The target was a DUF11 domain-containing protein from Actinomadura macrotermitis, possibly shown here as only one domain of the whole; DUF marks a domain of unknown function. The binder was a minibinder of 87 residues. All structures and all effects on binding described here were computed, and none was measured, so whether any of these designs binds in reality is unknown.

Target sequence: MKGIVTAAGAAVIALGAAPPAWAEGTGKVEFVYSMPKVSAAGDTVTWTWTLRNTGTRDLDRVTLEHRLTPRLRVTSVSARCKPAKASVRCEYGAVRVGGRRTGFLVAALPPSGAGDVRINGRATWEQAPPAAAPRPRRTP

Starting binder sequence: GRRRRFLDRLKDERFMRLIRRKILAYARRKARERGLEGEEAEREIRRIYAQKMAAVVLFLALNEEAGFDEREFERSFLNFYRQNFEA

Backbone model:
């Protein structure tokens, strides 16, 4: 099962194939961007975000892809993120129910200004398999 | 418990010695690549140095605000270092 959500500063949409009723739980991702923060010198802009698994199933292969409009040179990204030609891709792997991931990116602003700068994000994931049967406890 | 205080790295002499050395080397390399000499080169070196030092401070602050642990910070710092001092 695979989910996709897109946001421009907010919004969550989880899409996936409907499981049978006996396969309990669904993955659900919410992520939120901060307001952009421009540096005191006016030469960079920063966004931060928080991604949460608000569903009832663990998630696998959680990925965020961020795209800036207009295209700006990315000068810093948080752990698990890599800048690419037109985007920043963050690979968070597994995120348990109630789990949270945070991140940031910093981009250079041109001297002439770029007008409005926007960020759009797209989260994708797969639902983890249902939990395995509990393992026998080791008795002391 | 308190969050990690990554901004305290600005008081760490070993860390700051490395950062200053790498930023200065980077700034000098960029001035040379642009063919600058004399006063023009010195102005560009100072500009780049100020810009990169501000980037270090911002990076530390963002990691502290995000609440990363030391392991996450170290991974992120290696990427930051490559992106800002080796390109």
């Amino acid at each position: 099962m695979k989910g996709i959500v897109t946001a421009a500063g907010a919004a969550v949409i989880a899409l996936g194939a409907a499981p049978p009723a006996w396969a309990e739980g669904t993955g659900k991702v919410e992520f939120v961007y901060s307001m952009p923060k421009v540096s005191a010198a006016g030469d960079t802009v920063t966004w931060t975000w928080t991604l949460r698994n608000t569903g009832t199933r663990d998630l696998d292969r959680v990925t965020l892809e961020h795209r800036l409009t207009p295209r700006l040179r990315v000068t810093s990204v948080s752990a698990r993120c890599k800048p690419a030609k037109a985007s920043v891709r963050c690979e968070y792997g597994a995120v348990r129910v109630g789990g949270r991931r945070t991140g940031f990116l910093v981009a250079a602003l041109p001297p002439s200004g770029a007008g409005d700068v926007r960020i759009n994000g797209r989260a994708t994931w797969e639902q983890a398999p249902p939990a395995a049967a509990p393992r026998p406890r080791r008795t002391p | 418990g308190r969050r990690r205080r990554f901004l305290d790295r600005l008081k760490d002499e070993r860390f700051m010695r490395l950062i200053r050395r790498k930023i200065l080397a980077y700034a000098r390399r960029k001035a040379r690549e642009r063919g600058l000499e004399g006063e023009e080169a010195e102005r560009e070196i100072r500009r780049i140095y100020a810009q990169k030092m501000a980037a270090v401070v911002l990076f530390l602050a963002l990691n502290e605000e995000a609440g990363f642990d030391e392991r996450e910070f170290e991974r992120s710092f290696l990427n930051f270092y490559r992106q800002n001092f080796e390109a």

The site on the target combined strand residues (Thr44, Thr46, Thr48, Thr75, Ser76, Val77, Cys81, Pro83, Thr102, Phe104 and Val106) with loop residues (Asp43, Val74, Ser78, Ala79 and Arg80). It was therefore a surface of small polar and nonpolar side chains, with one aromatic ring at Phe104, one positive charge at Arg80, and strand backbone open to hydrogen bonding.

The starting binder met this surface with its third and fourth helices and the loop between them. From helix 3, Leu58 lay against target Val106, Phe59 and Asn63 against target Phe104, and Leu62 against target Thr46 and Phe104, while the backbone of Ala66 hydrogen-bonded to target Thr102. Phe68, in the loop, covered target Ser78. From helix 4, Phe80 touched target Ser76, Gln83 rested on target Pro83, and the side chain of Asn84 hydrogen-bonded to the backbone of target Thr75. This design was the first incumbent.

Leucine in place of Gln83 on the target: probable improvement, and a large one by prediction. Gln83, on helix 4, had touched only target Pro83. Leu83 kept that contact and added target Val74, Thr75 and Ser76. Nearby, binder Arg75 came to rest on target Ala79, and the side chain of Asn79 gained a hydrogen bond to the backbone of target Val77. A likely reason is that a nonpolar side chain suited the surface around the proline better than an amide did. The mutant became the new incumbent.

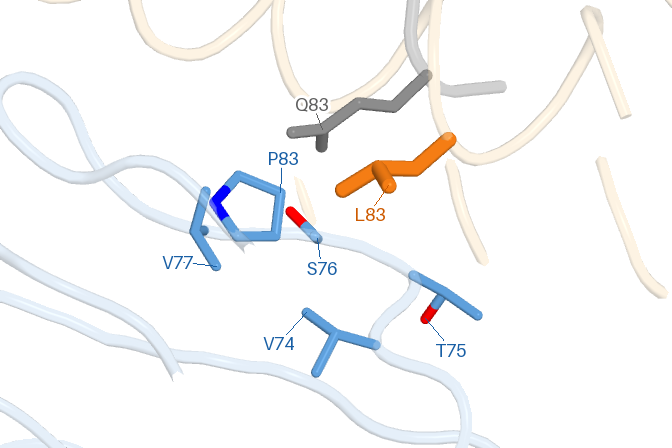
Leucine in place of binder Gln83, with the old side chain in gray, the new one in orange and target residues Val74, Thr75, Ser76, Val77 and Pro83 in blue. The close-ups each come from a single predicted structure, whose polar contacts are dashed; the description keeps to bonds found in a majority of the models.

Binding to the target was next examined for the mutant with alanine in place of Met53, and the predicted result was a loss relative to the incumbent. Met53, on helix 3, had no steady contact with the target, and neither did Ala53. What changed lay elsewhere: Asn79 lost its side-chain hydrogen bonds to the backbone of target Val77 and Ser78. The effect was thus indirect, perhaps because the smaller side chain left the binder less well packed. The incumbent was kept.

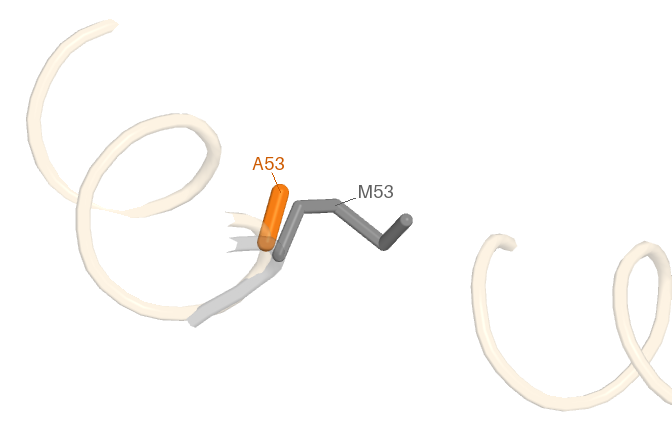
Alanine in place of binder Met53, a position with no target residue close enough to be drawn.

It was through glutamate in place of Leu62 that the binder was modified next, and its predicted affinity for the target fell sharply. Leu62, on helix 3, had lain against target Thr46 and Phe104. With Glu62 the model reached no dependable placement of the binder, so no new contacts could be read. A negative charge probably fitted poorly where a nonpolar side chain had faced an aromatic ring. The incumbent stood.

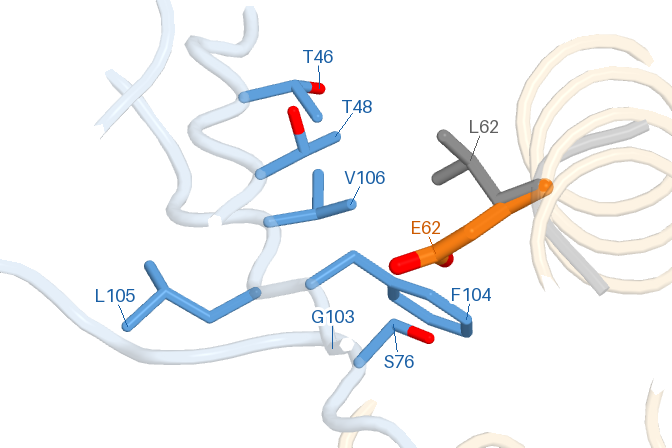
Glutamate in place of binder Leu62, laid onto the earlier design's pose, near target residues Thr46, Thr48, Ser76, Gly103, Phe104, Leu105 and Val106.

Should isoleucine be put in place of Phe80, recognition of the target would, according to the model, deteriorate greatly. Phe80, on helix 4, made only marginal contact with target Thr75 and Ser76 in the incumbent. The Ile80 mutant gave no trustworthy pose. So slight a contact did not explain so large a loss, particularly as the replacement was also nonpolar. The mutation was not carried forward.

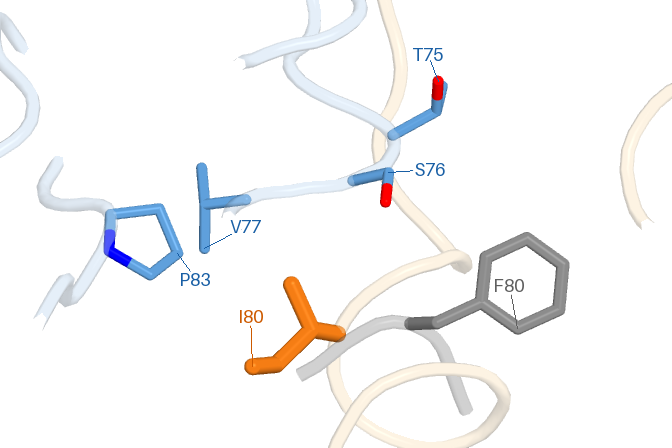
Isoleucine in place of binder Phe80, laid onto the earlier design's pose, near target residues Thr75, Ser76, Val77 and Pro83.

Valine in place of Leu62 — predicted call: much worse. The shorter side chain still reached target Phe104 but no longer touched target Thr46. Two hydrogen bonds also disappeared, one from the backbone of Ala66 to target Thr102 and one from the side chain of Asn79 to the backbone of target Val77. Valine was probably too small to fill the space leucine had occupied. The incumbent was unchanged.

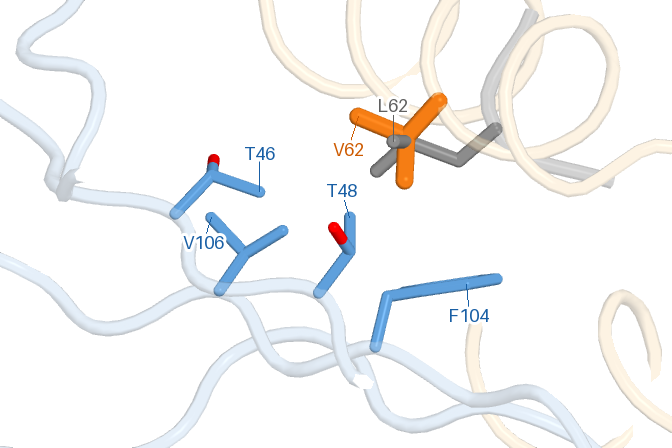
Valine in place of binder Leu62, near target residues Thr46, Thr48, Phe104 and Val106.

Tried phenylalanine in place of Leu62; binding to the target dropped steeply, per model. Leucine's contacts with target Thr46 and Phe104 had no reliable counterpart, because the mutant's pose was uncertain. The larger, rigid ring may have been too bulky for the space. The incumbent remained in place.

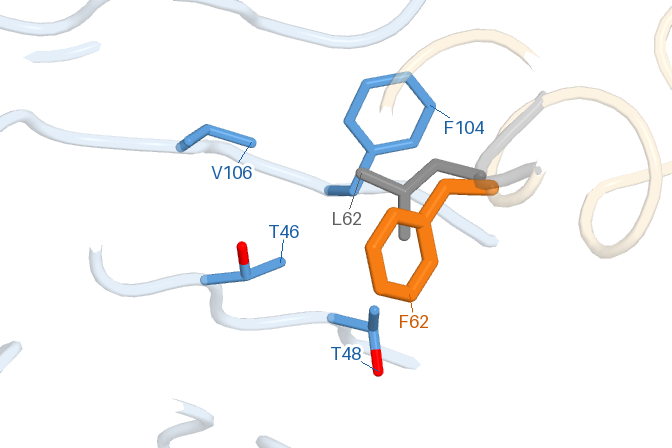
Phenylalanine in place of binder Leu62, laid onto the earlier design's pose, near target residues Thr46, Thr48, Phe104 and Val106.

Arginine in place of Glu72 on the target: probable impairment, and a large one in the model. Glu72, near the start of helix 4, had only grazed target Ala79. Arg72 made fuller contact with that alanine, but it also brought a second positive charge close to target Arg80. Repulsion between the two charges probably outweighed the added contact. The mutation was dropped.

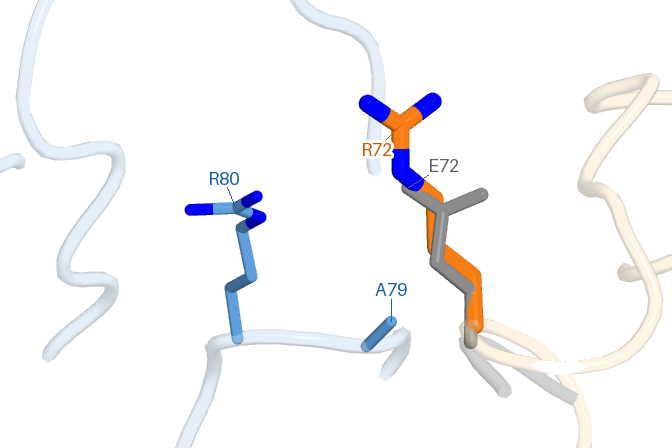
Arginine in place of binder Glu72, near target residues Ala79 and Arg80.

Binding to the target was then examined for the mutant with proline in place of binder Ser76, and the predicted result was rough parity with the incumbent. Ser76, on helix 4, had touched target Ser78 and used its side chain to hydrogen-bond to the backbone of target Ala79. Pro76 lost that bond and lay against Ala79 instead. Around it, the side chain of Asn63 gained a hydrogen bond to the backbone of target Ala79, Ala66 came to rest on target Thr102, and Glu72 formed a salt bridge with target Arg80. Against these, Phe59 lost target Phe104, Phe68 lost target Ser78, and Arg75 lost target Ala79. Gains and losses may have roughly cancelled. With no clear advantage, the mutant did not replace the incumbent.

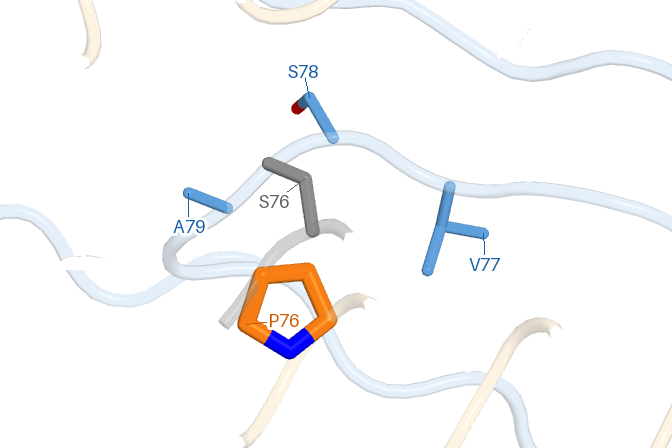
Proline in place of binder Ser76, near target residues Val77, Ser78 and Ala79.

It was through tryptophan in place of Leu62 that the binder was modified next, and its modelled affinity for the target fell by a wide margin. Leucine's contacts with target Thr46 and Phe104 gave way to a pose too uncertain to interpret. Excess bulk was again a plausible cause. The incumbent was retained.

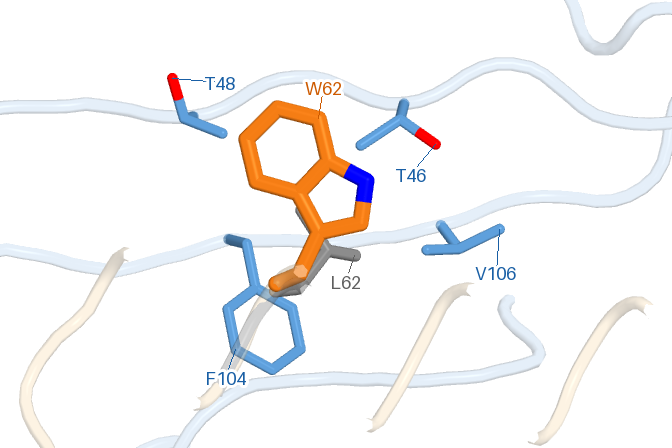
Tryptophan in place of binder Leu62, laid onto the earlier design's pose, near target residues Thr46, Thr48, Phe104 and Val106.

Should phenylalanine be put in place of binder Ser76, recognition of the target would be expected to deteriorate greatly. Serine's contact with target Ser78 and its hydrogen bond to the backbone of target Ala79 were not replaced by anything the model could place with confidence. A large ring probably had too little room where a small side chain had fitted. The incumbent stood.

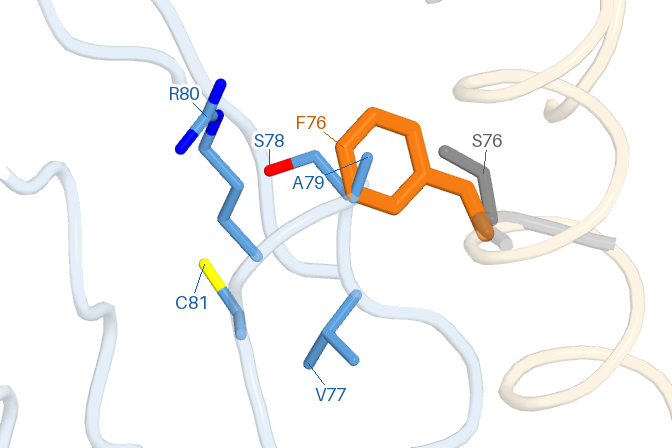
Phenylalanine in place of binder Ser76, laid onto the earlier design's pose, near target residues Val77, Ser78, Ala79, Arg80 and Cys81.

Tryptophan in place of Phe68 — predicted call: much worse. Phe68, in the loop between the helices, had covered target Ser78, whereas Trp68 held no steady contact with the target. The backbone hydrogen bond from Ala66 to target Thr102 was lost, as was the contact between Arg75 and target Ala79. Some changes looked favorable: Glu72 formed a salt bridge with target Arg80, binder Ser76 hydrogen-bonded to the backbone of target Val77, and Lys52 no longer sat near the like charge of target Arg73. They did not offset the loss, possibly because the larger side chain no longer fitted against the target. The incumbent was kept.

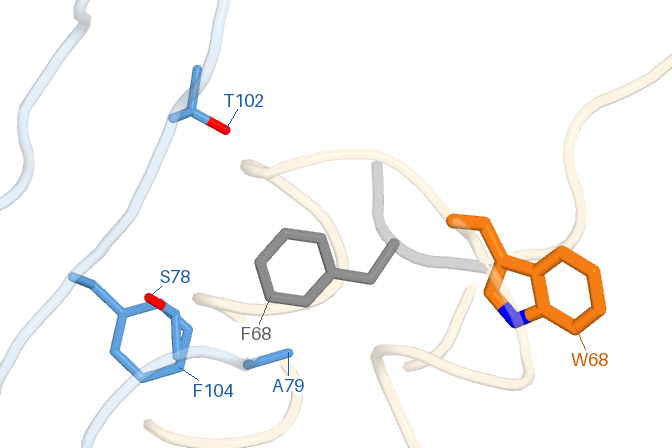
Tryptophan in place of binder Phe68, near target residues Ser78, Ala79, Thr102 and Phe104.

Tried glutamate in place of Arg75; binding to the target rose, per model. Arg75, on helix 4, had rested on target Ala79 with its positive charge close to that of target Arg80. Glu75 kept the alanine contact, and its side chain hydrogen-bonded to the backbone of Arg80. Phe68 also gained contact with target Phe104. Replacing a like charge with an opposite one beside Arg80 was the probable benefit. This mutant, carrying both Leu83 and Glu75, became the incumbent.

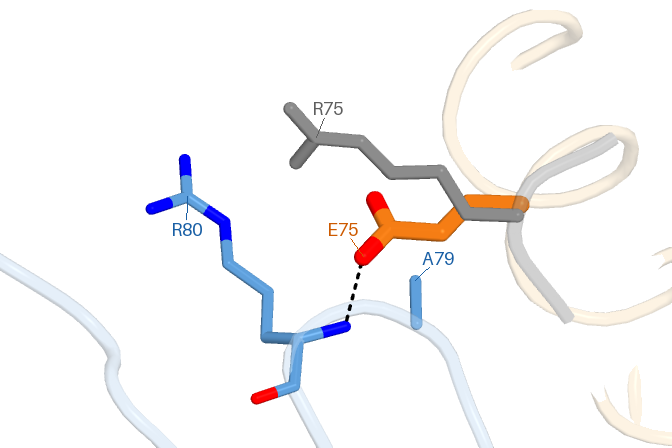
Glutamate in place of binder Arg75, near target residues Ala79 and Arg80.

Glutamate in place of binder Phe80 on the target: probable impairment, and a large one by prediction. The aromatic side chain had again only brushed target Thr75 and Ser76, and the Glu80 mutant had no pose worth interpreting. The contacts alone did not account for the size of the drop. The mutation was not adopted.

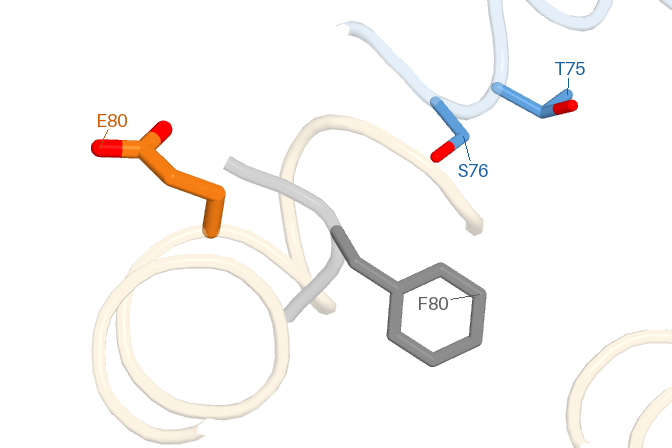
Glutamate in place of binder Phe80, laid onto the earlier design's pose, near target residues Thr75 and Ser76.

Binding to the target was examined for the mutant with glutamine in place of binder Ser76, and the predicted result was a large loss relative to the incumbent. Gln76 touched target Ala79 but gave up serine's contact with target Ser78 and its hydrogen bond to the Ala79 backbone. Glu75 lost both its contact with Ala79 and its bond to the Arg80 backbone, and Asn79 lost its bond to the backbone of target Val77. The longer side chain probably disturbed its neighbors. The incumbent remained.

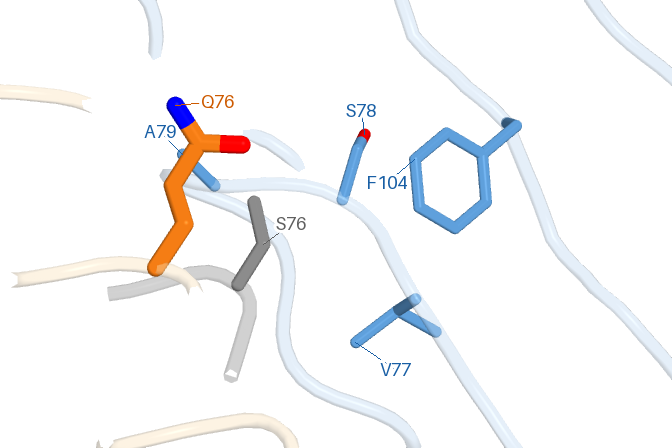
Glutamine in place of binder Ser76, near target residues Val77, Ser78, Ala79 and Phe104.

It was through arginine in place of binder Phe80 that the binder was modified next, and its predicted affinity for the target fell sharply. The faint contacts with target Thr75 and Ser76 were followed by no dependable pose. As with the other replacements at this position, the visible contacts were too slight to explain the result. The incumbent was unchanged.

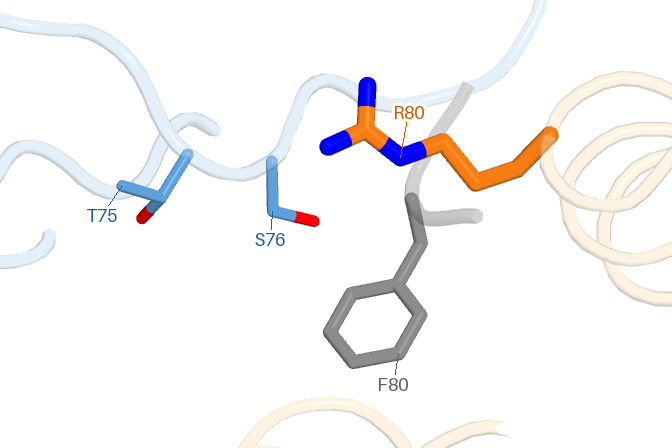
Arginine in place of binder Phe80, laid onto the earlier design's pose, near target residues Thr75 and Ser76.

Should phenylalanine be put in place of Leu62, now alongside Glu75, recognition of the target would again, in the model, deteriorate greatly. Leucine's contacts with target Thr46 and Phe104 were once more lost to an uncertain pose. The Glu75 background had not made the larger ring acceptable. The incumbent stood.

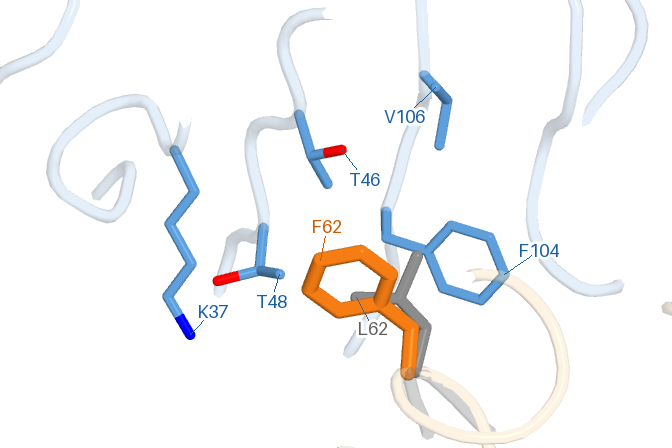
Phenylalanine in place of binder Leu62 in the Glu75 background, near target residues Lys37, Thr46, Thr48, Phe104 and Val106.

Serine in place of Leu83 — predicted call: worse. Leu83 had lain against target Thr75, Ser76 and Pro83, while Ser83 touched only Thr75. Phe68 also lost its contact with target Phe104. A small polar side chain probably covered too little of this nonpolar patch. Leucine was kept.

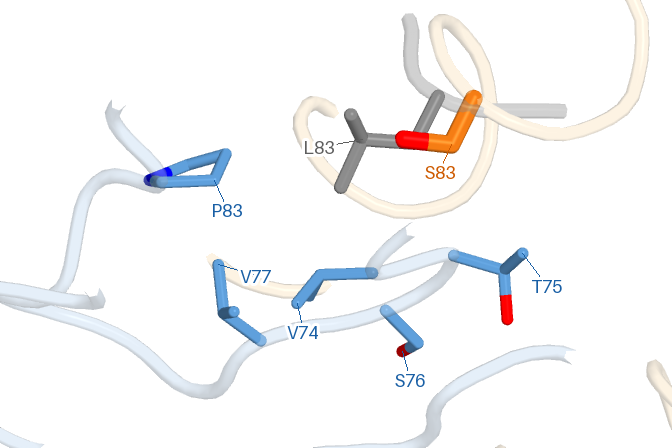
Serine in place of binder Leu83, near target residues Val74, Thr75, Ser76, Val77 and Pro83.

Tried tryptophan in place of Leu62, also in the Glu75 background; binding to the target dropped steeply, per model. This time the contacts could be read, and they had multiplied: Trp62 touched target Lys37, Thr46, Thr48 and Phe104. Phe68 meanwhile moved from target Phe104 to target Ala79. More contact did not mean better predicted binding, perhaps because the bulk was accommodated at a cost elsewhere. The incumbent was retained.

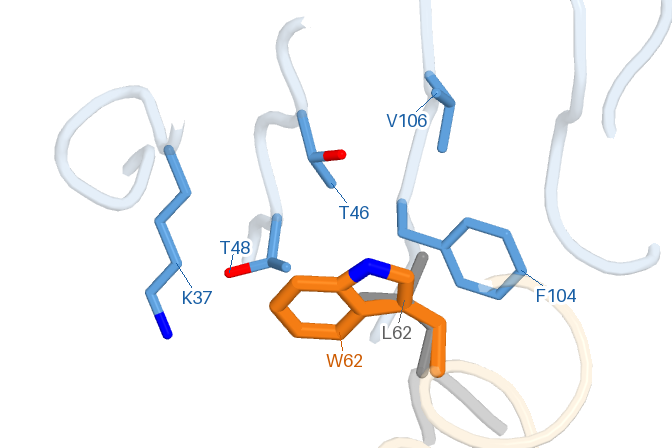
Tryptophan in place of binder Leu62 in the Glu75 background, near target residues Lys37, Thr46, Thr48, Phe104 and Val106.

Tryptophan in place of Asn63 on the target: probable impairment, and a large one in the model. Asn63, on helix 3, had rested against target Phe104, which Trp63 scarcely reached. An aromatic side chain might have been expected to suit an aromatic neighbor, but this one was probably too large to settle there. The mutation was rejected.

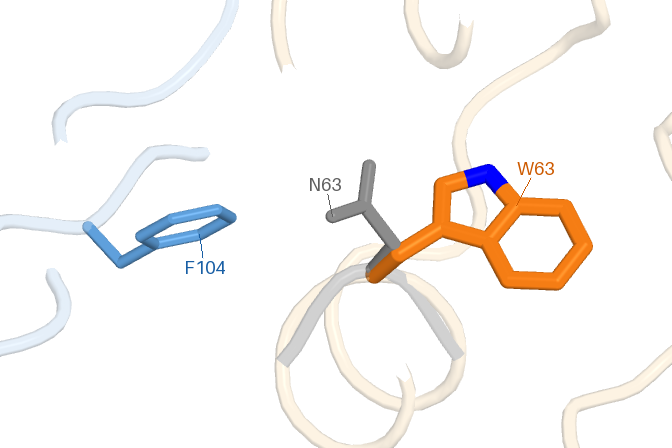
Tryptophan in place of binder Asn63, near target residue Phe104.

That was the last mutant. The best design overall was therefore the incumbent with leucine in place of Gln83 and glutamate in place of Arg75, predicted to bind far better than the starting binder.

Final binder sequence: GRRRRFLDRLKDERFMRLIRRKILAYARRKARERGLEGEEAEREIRRIYAQKMAAVVLFLALNEEAGFDEREFEESFLNFYRLNFEA

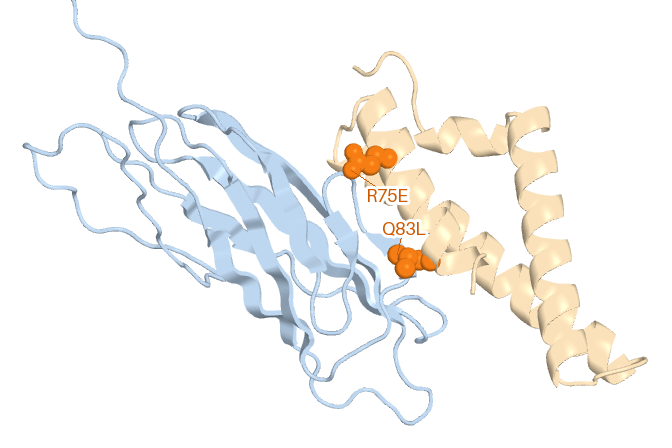
The whole final complex, with the target in pale blue, the binder in pale orange and the side chains that differ from the start as orange spheres.

The predictions favored a binder that set a compact nonpolar face on helix 3 against target Phe104, Val106 and Thr46. Leu58, Phe59 and Leu62 formed that face, and Leu62 was the most thoroughly tested: valine, phenylalanine, tryptophan and glutamate were all predicted to be much worse, so leucine's size and nonpolar character both seemed to matter. Asn63 was better left alone than enlarged to tryptophan. In the loop, Phe68 was favored over tryptophan.

On helix 4, position 83 called for a nonpolar side chain over target Thr75, Ser76 and Pro83; leucine was predicted to be better than either glutamine or serine. Near target Arg80, acidic residues were favored at positions 72 and 75, and arginine was disfavored at both. Position 76 appeared to need a compact residue: serine and proline were about equal, while glutamine and phenylalanine were much worse in the model. Phe80 was best kept, although its slight contacts left the reason open.

Hydrogen bonds to the target's backbone completed the predicted interface, from the side chains of Ser76, Glu75, Asn79 and Asn84. Asn79 and Asn84 were never mutated, so their importance is inferred only from their contacts. The main things to avoid, as far as the predictions show, were extra bulk at positions 62, 63, 68 and 76, positive charge beside Arg80, and the assumption that a mutant with more contacts will also be predicted to bind better.